# Ranking minibinder variants against a Micrococcaceae primase-domain protein

The starting design is a helical minibinder of 91 residues that rests against a target helix and the loops on either side of it. The target is a DNA primase/nucleoside triphosphatase C-terminal domain-containing protein from Micrococcaceae, possibly just one domain of it. All structures and binding effects described here are computed predictions, not measurements.

Target sequence: MAASPTAPAHIDRFLAEATIEGMDDATSLGKDQLYGLYISWCLLHDAAPRPVSGFWAALKSHRISPGRTGLRMAGPAATDYILATYPVLN

Starting binder: SSREEEAIRRIREILERYLGEEGAEEAMDVVFDYGPPRLTEGKALELIDVLERTLRALKKQEEAMGFMTEEMKQKTELIKELLEVLREFLQ

A model of the two together, with the target as the first chain:
């Protein structure tokens, strides 16, 4: 059956589809990177993103804090996100 | 295959030109799921789907804003170059 249509279910799908557990703090997504990745996921799914405060409120229930997410990016949303992350120099 | 190897080489070269060496290394890892770069027809179709969706999203952003930022222009050109390689791989 379809998942519950609440904001927590929306975040659950994001986490499942766009993130995997990172083993190393150096590869762990930072606060702004994870939200940026979430925006990429929303764009690819034509979904309205929650504002940053609501996003992090929902993530508290998954024991993910902005100071140490423990996640790295994966999947199609990560592909979209990584192509936008680096400015062209010169 | 040599077609696969050539396509992967071209993808890496494109990514390096737009993102620099370190950025391209990270992008290659992400695009190929943190494994050795392997380009099957299924993977190419998956990537084309993502890239086409991204291009449509950029066009929607341009329409809403009334202009393209330099970052949006660079991302658009990068995507178009990657699509060319992937589409040629599938021909």

The binder's second helix lays Glu26, Ala27 and Val30 against target Ile82. Its third helix brings Val50 to target Pro76 and Thr79, and its fourth sets Leu78 and Leu82 against target Leu83. Around this mostly nonpolar center, binder Thr54 and Lys75 engage target Asp80, while binder Leu19 and Tyr34 reach the flanking loops.

Each candidate is compared with the reference, the best design so far, beginning with this one.

## Glu26 to Leu

Binder Glu26, in the second helix, leans on target Ile82. Leucine here is predicted to be neutral, and the reference stands. It touches target Tyr86 as well as Ile82, but the added contact brings no evident advantage.

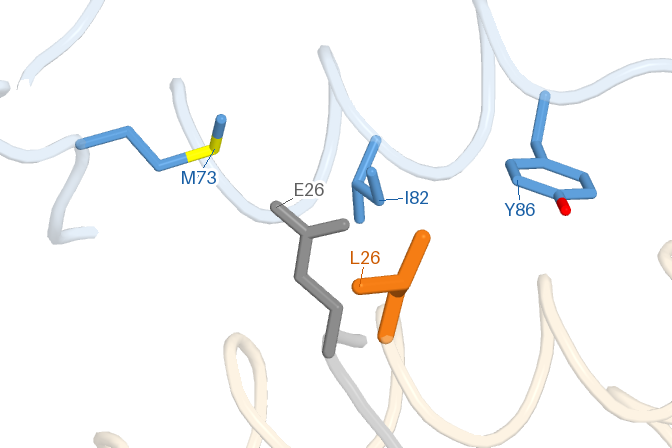
Glu26 to Leu, with the old side chain in gray, the new one in orange, and target Met73, Ile82 and Tyr86 in blue. Here and below, any dashes link polar atoms that lie close in one sampled model; only those that persist from model to model count as bonds in the text.

## Val50 to Glu

In the third helix, binder Val50 sits against target Pro76 and Thr79. Glutamate is predicted to be strongly deleterious. No reliable binding pose emerges, possibly because burying a negative charge near target Asp80 is costly.

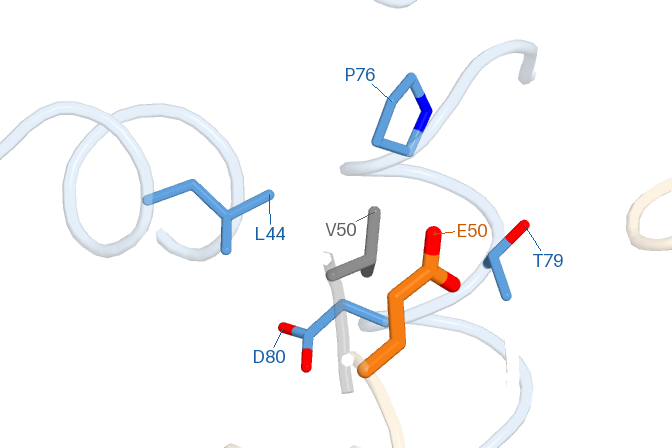
Val50 to Glu, with target Leu44, Pro76, Thr79 and Asp80.

## Val30 to Tyr

Binder Val30 nestles among target Met73, Ala78 and Ile82. The prediction for tyrosine is strongly deleterious. The complex cannot be modelled with confidence, but a large ring plausibly overfills a space suited to valine.

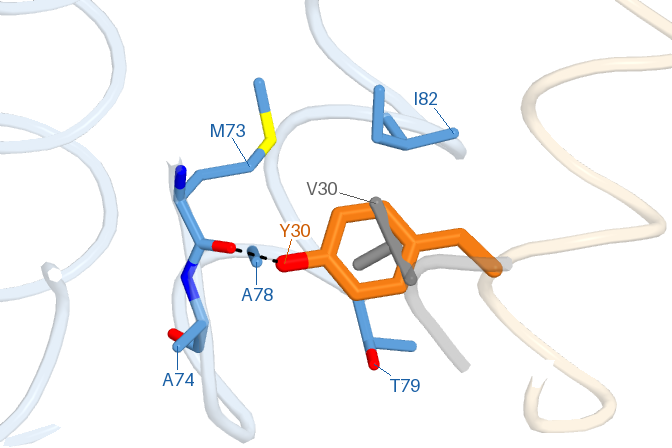
Val30 to Tyr, with target Met73, Ala74, Ala78, Thr79 and Ile82.

## Lys75 to Glu

From the fourth helix, binder Lys75 forms a salt bridge with target Asp80, hydrogen-bonds to its backbone and touches target Ala84. Reversing the charge is predicted to be deleterious. Glutamate keeps the Ala84 contact but puts a negative charge beside Asp80, probably turning attraction into repulsion.

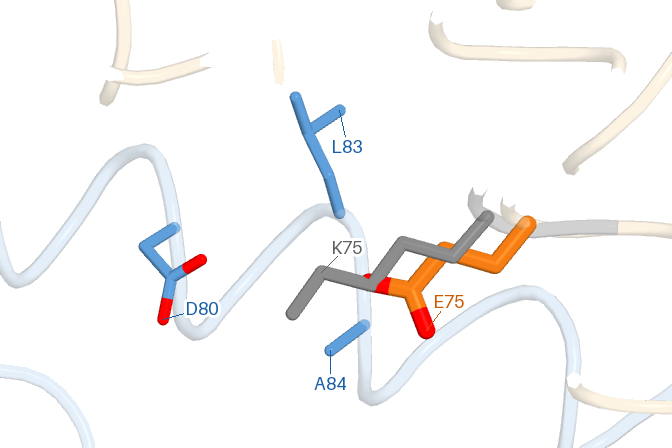
Lys75 to Glu, with target Asp80, Leu83 and Ala84.

## Val30 to His

This candidate puts histidine where binder Val30 meets target Met73, Ala78 and Ile82. It is predicted to be strongly deleterious, and its placement is uncertain. Like tyrosine, histidine is bulkier and more polar than valine, and either property could disrupt this nonpolar patch.

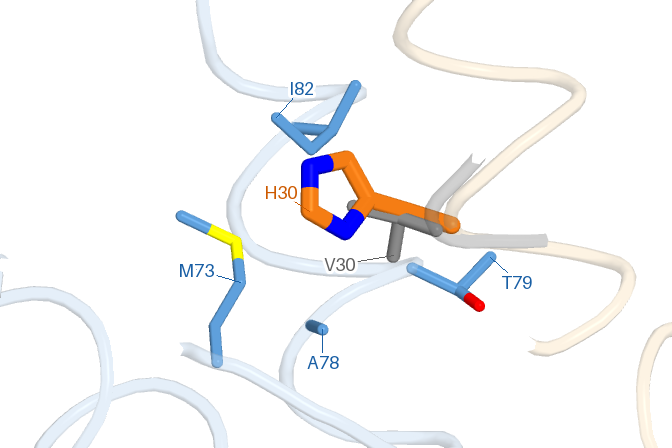
Val30 to His, with target Met73, Ala78, Thr79 and Ile82.

## Leu19 to Val

Binder Leu19, in the first helix, rests on target Tyr86. Shortening it to valine is predicted to be deleterious. The binder shifts, with Val19 touching target Tyr86 and Pro87, and binder Leu15 meeting target Leu83. The shorter reach may force a less favorable fit.

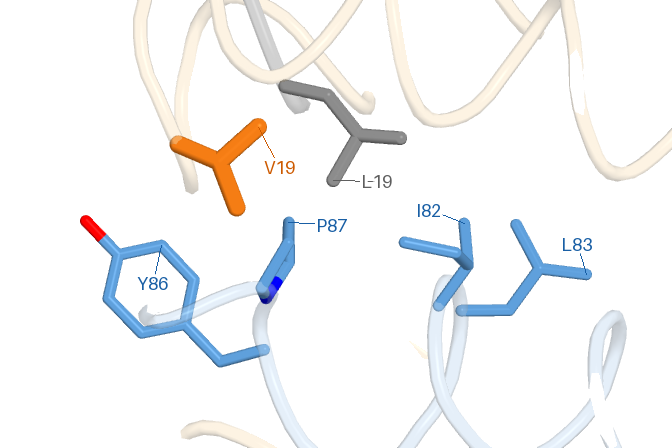
Leu19 to Val, with target Ile82, Leu83, Tyr86 and Pro87.

## Gln74 to Met

Binder Gln74 lies in the fourth helix, with no consistent target contact. A change to methionine is predicted to be neutral. The new side chain finds no lasting partner either, which likely explains the indifference.

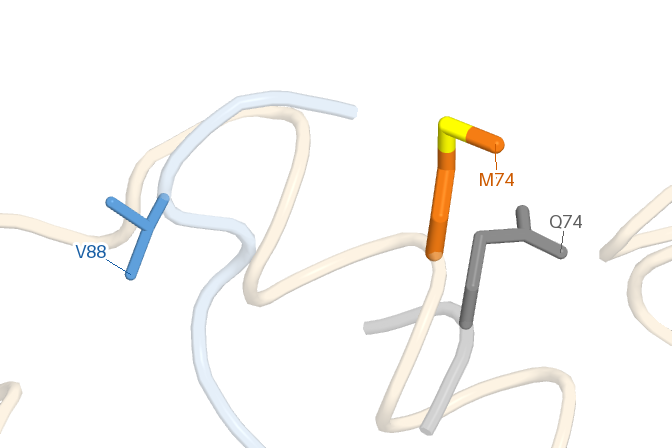
Gln74 to Met, with target Val88.

## Tyr18 to His

In the first helix, binder Tyr18 only grazes target Tyr86. Histidine comes out neutral in the prediction. It makes no persistent contact, suggesting that the tyrosine ring contributes little in this reference.

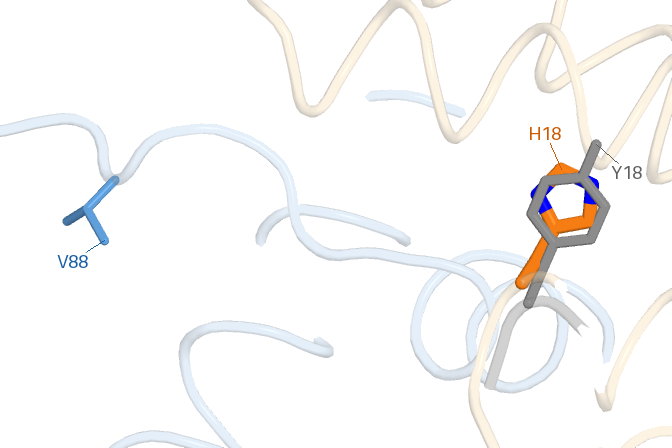
Tyr18 to His, with target Val88.

## Val50 to Tyr

Here an aromatic ring replaces binder Val50, the neighbor of target Pro76 and Thr79. The mutation is predicted to be strongly deleterious and yields no trustworthy pose. Together with the glutamate result, this suggests a site that needs something compact and nonpolar.

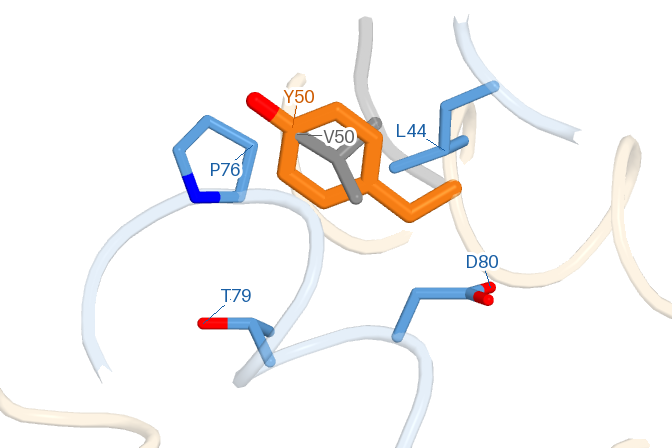
Val50 to Tyr, with target Leu44, Pro76, Thr79 and Asp80.

## Leu19 to Met

Methionine takes the place of binder Leu19 against target Tyr86. The predicted effect is neutral, so leucine stays. Met19 preserves that contact, although binder Lys75 loses its salt bridge to target Asp80. Methionine probably supplies the reach that valine lacks.

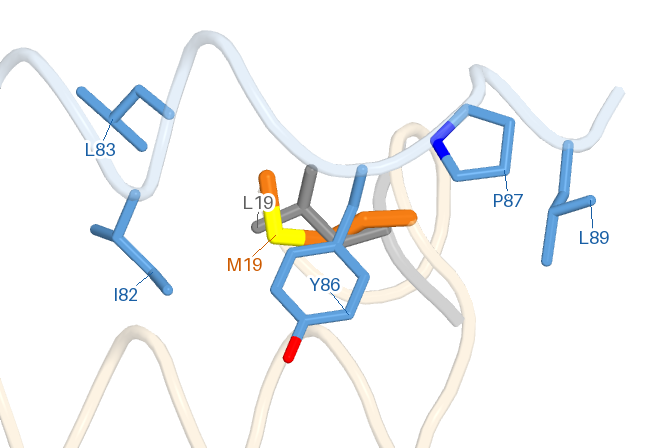
Leu19 to Met, with target Ile82, Leu83, Tyr86, Pro87 and Leu89.

## Leu82 to Lys

Binder Leu82, in the fourth helix, lies against target Leu83. Lysine is predicted to be strongly deleterious. There is no dependable pose to inspect, but a charge here could disturb the hydrophobic interface or the binder's own core.

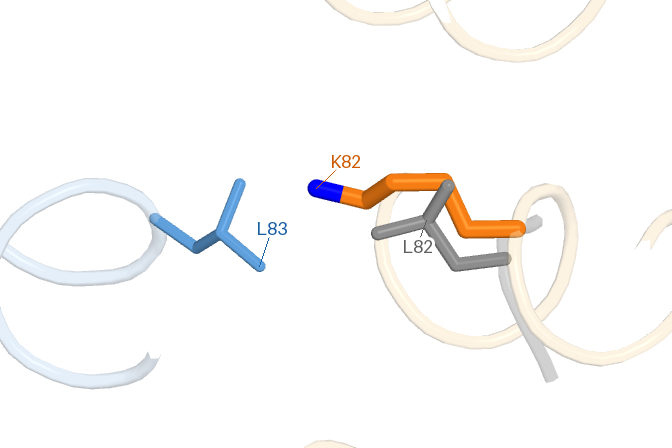
Binder Leu82 to Lys, with target Leu83.

## Ala27 to Ile

The reference is still the starting design, whose Ala27 offers a methyl group to target Ile82 from the second helix. Isoleucine is predicted to be strongly beneficial, and this candidate becomes the reference.

Ile27 spans target Ile82, Leu83 and Tyr86, apparently filling hydrophobic space that alanine leaves empty. Binder Tyr18 gains a backbone-to-backbone hydrogen bond with target Leu89, binder Leu19 reaches target Val88, and the backbone of binder Gly23 bonds to target Tyr86. These gains seem to outweigh the losses: binder Glu26 leaves target Ile82, binder Leu78 leaves target Leu83, and binder Lys75 gives up its salt bridge.

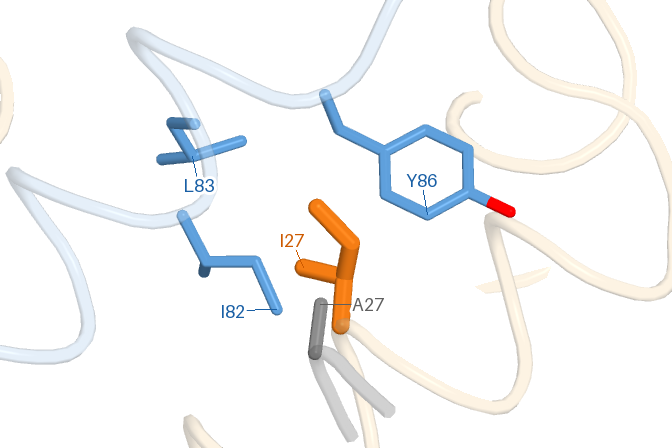
Ala27 to Ile, with target Ile82, Leu83 and Tyr86.

## Val31 to Phe

One helical turn along, binder Val31 brushes target Thr79. Phenylalanine is predicted to be neutral and is not carried forward. Its ring contacts target Thr79 and Leu83, and the contacts alone do not explain why this brings no gain.

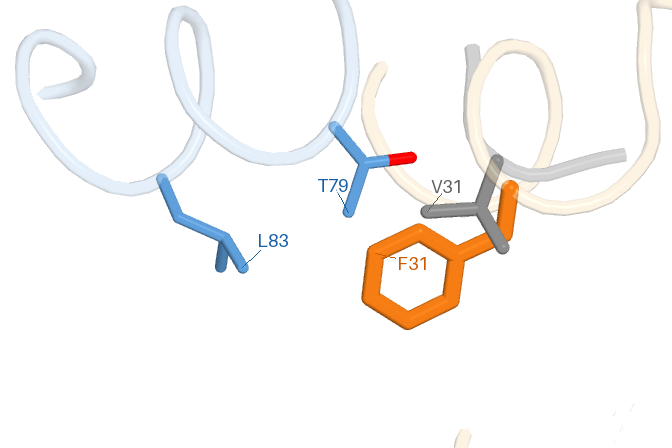
Val31 to Phe, with target Thr79 and Leu83.

## Val30 to Tyr, alongside Ile27

In the current reference, binder Val30 still touches target Met73, Ala78 and Ile82. Tyrosine is again predicted to be strongly deleterious. This time the model shows it touching Met73 and Ile82 but missing Ala78, consistent with a ring too large to settle in.

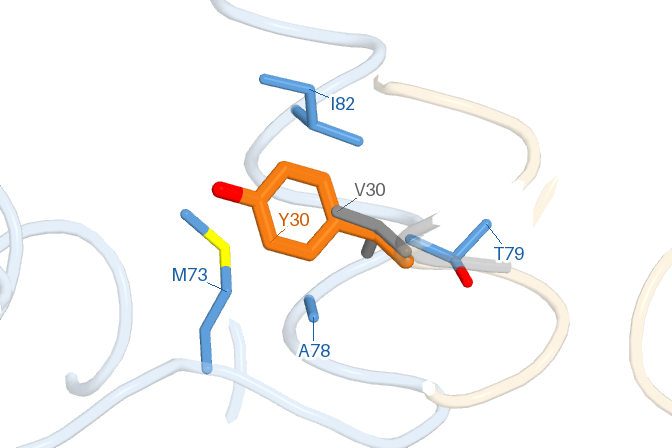
Val30 to Tyr, with target Met73, Ala78, Thr79 and Ile82.

## Gly23 to Leu

Binder Gly23, in the second helix, hydrogen-bonds through its backbone to target Tyr86. Introducing leucine has a strongly deleterious predicted effect. Leu23 contacts target Ile82 and Tyr86, but the hydrogen bond disappears, binder Leu19 and Glu26 lose touch with Tyr86, and binder Val30 parts from target Met73. The added bulk probably wedges the surfaces apart.

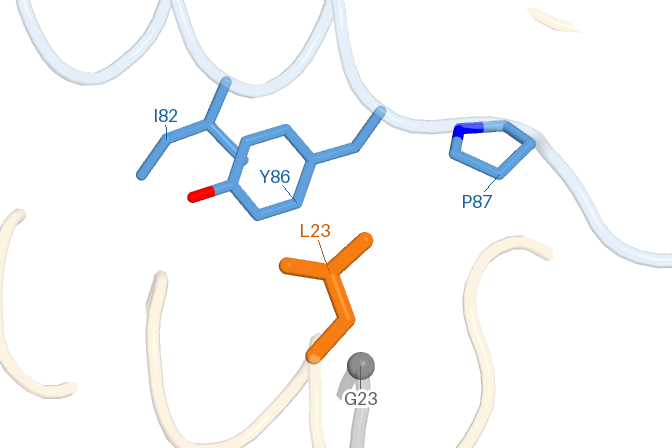
Gly23 to Leu, with target Ile82, Tyr86 and Pro87.

## Tyr34 to Glu

From a loop, binder Tyr34 lies against target Arg72 and hydrogen-bonds to the backbone of target Met73. Glutamate is predicted to be deleterious. It makes only glancing contact with Arg72 and loses the hydrogen bond. A complementary charge seems a poor substitute for tyrosine's broad ring and reach.

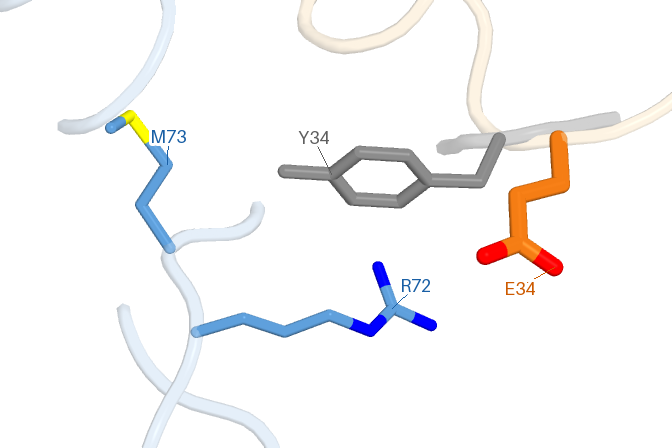
Tyr34 to Glu, with target Arg72 and Met73.

## Arg53 to Lys

Binder Arg53, in the third helix, touches target Leu44 and forms a salt bridge with target Asp46. Lysine is predicted to be beneficial and joins Ile27 in the reference. It gives up the salt bridge but stays against Leu44 and hydrogen-bonds to that residue's backbone, which may suit the local geometry better.

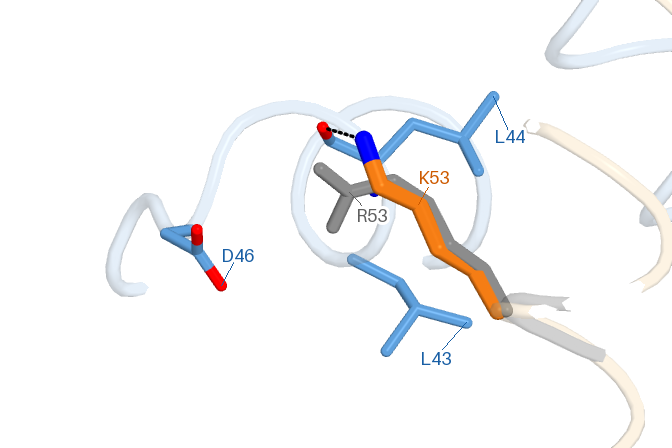
Arg53 to Lys, with target Leu43, Leu44 and Asp46.

## Thr54 to Arg

Next door, binder Thr54 hydrogen-bonds to target Asp80. The prediction for arginine is beneficial, and the mutation is kept. Arg54 forms a salt bridge with Asp80 and reaches target Ala84, so both its charge and its length probably help.

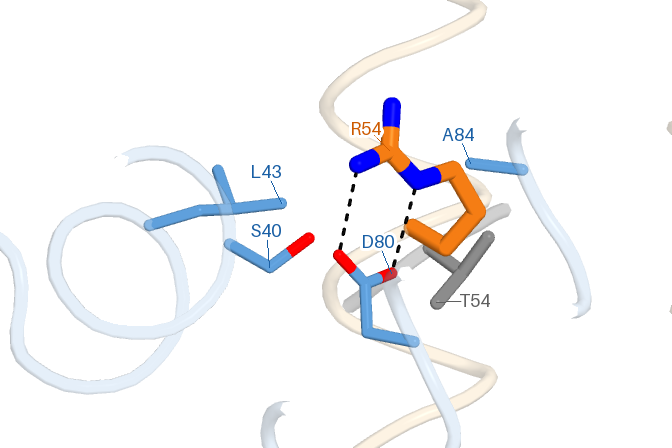
Thr54 to Arg, with target Ser40, Leu43, Asp80 and Ala84.

## Ala27 to Ile, Arg53 to Lys and Thr54 to Arg together

The best design overall carries these three mutations. Relative to the start, the combination is predicted to be strongly beneficial, and its interface is modelled with confidence.

Final binder: SSREEEAIRRIREILERYLGEEGAEEIMDVVFDYGPPRLTEGKALELIDVLEKRLRALKKQEEAMGFMTEEMKQKTELIKELLEVLREFLQ

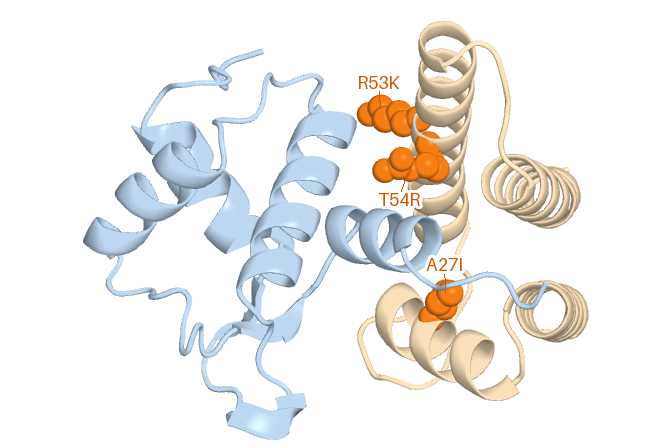
The final complex, with the target in pale blue, the binder in pale orange and the side chains that differ from the start as orange spheres.

## What this target wants

The predictions favor a closely fitted hydrophobic surface along the target stretch from Pro76 to Tyr86. On the binder, that means isoleucine at 27 to cover target Ile82, Leu83 and Tyr86, compact valines at 30 and 50, and leucine at 82. Binder position 19 suits the reach of leucine or methionine, while glycine at 23 appears to leave room for target Tyr86.

Around that center, the models prefer binder Tyr34 against target Arg72 and Met73, binder Lys53 at the backbone of target Leu44, and binder Arg54 paired with target Asp80. They also favor keeping binder Lys75, which in the final design hydrogen-bonds to the backbone of target Leu83, Ala84 and Tyr86.

The predictions argue against bulky or polar side chains at binder positions 30 and 50, added bulk at 23, a shorter side chain at 19, lysine at 82, and glutamate at 34 or 75. Extra hydrophobic contact is no guarantee of improvement: it is predicted to pay off at 27, where there seems to be a gap to fill, and to make little difference at 26 or 31.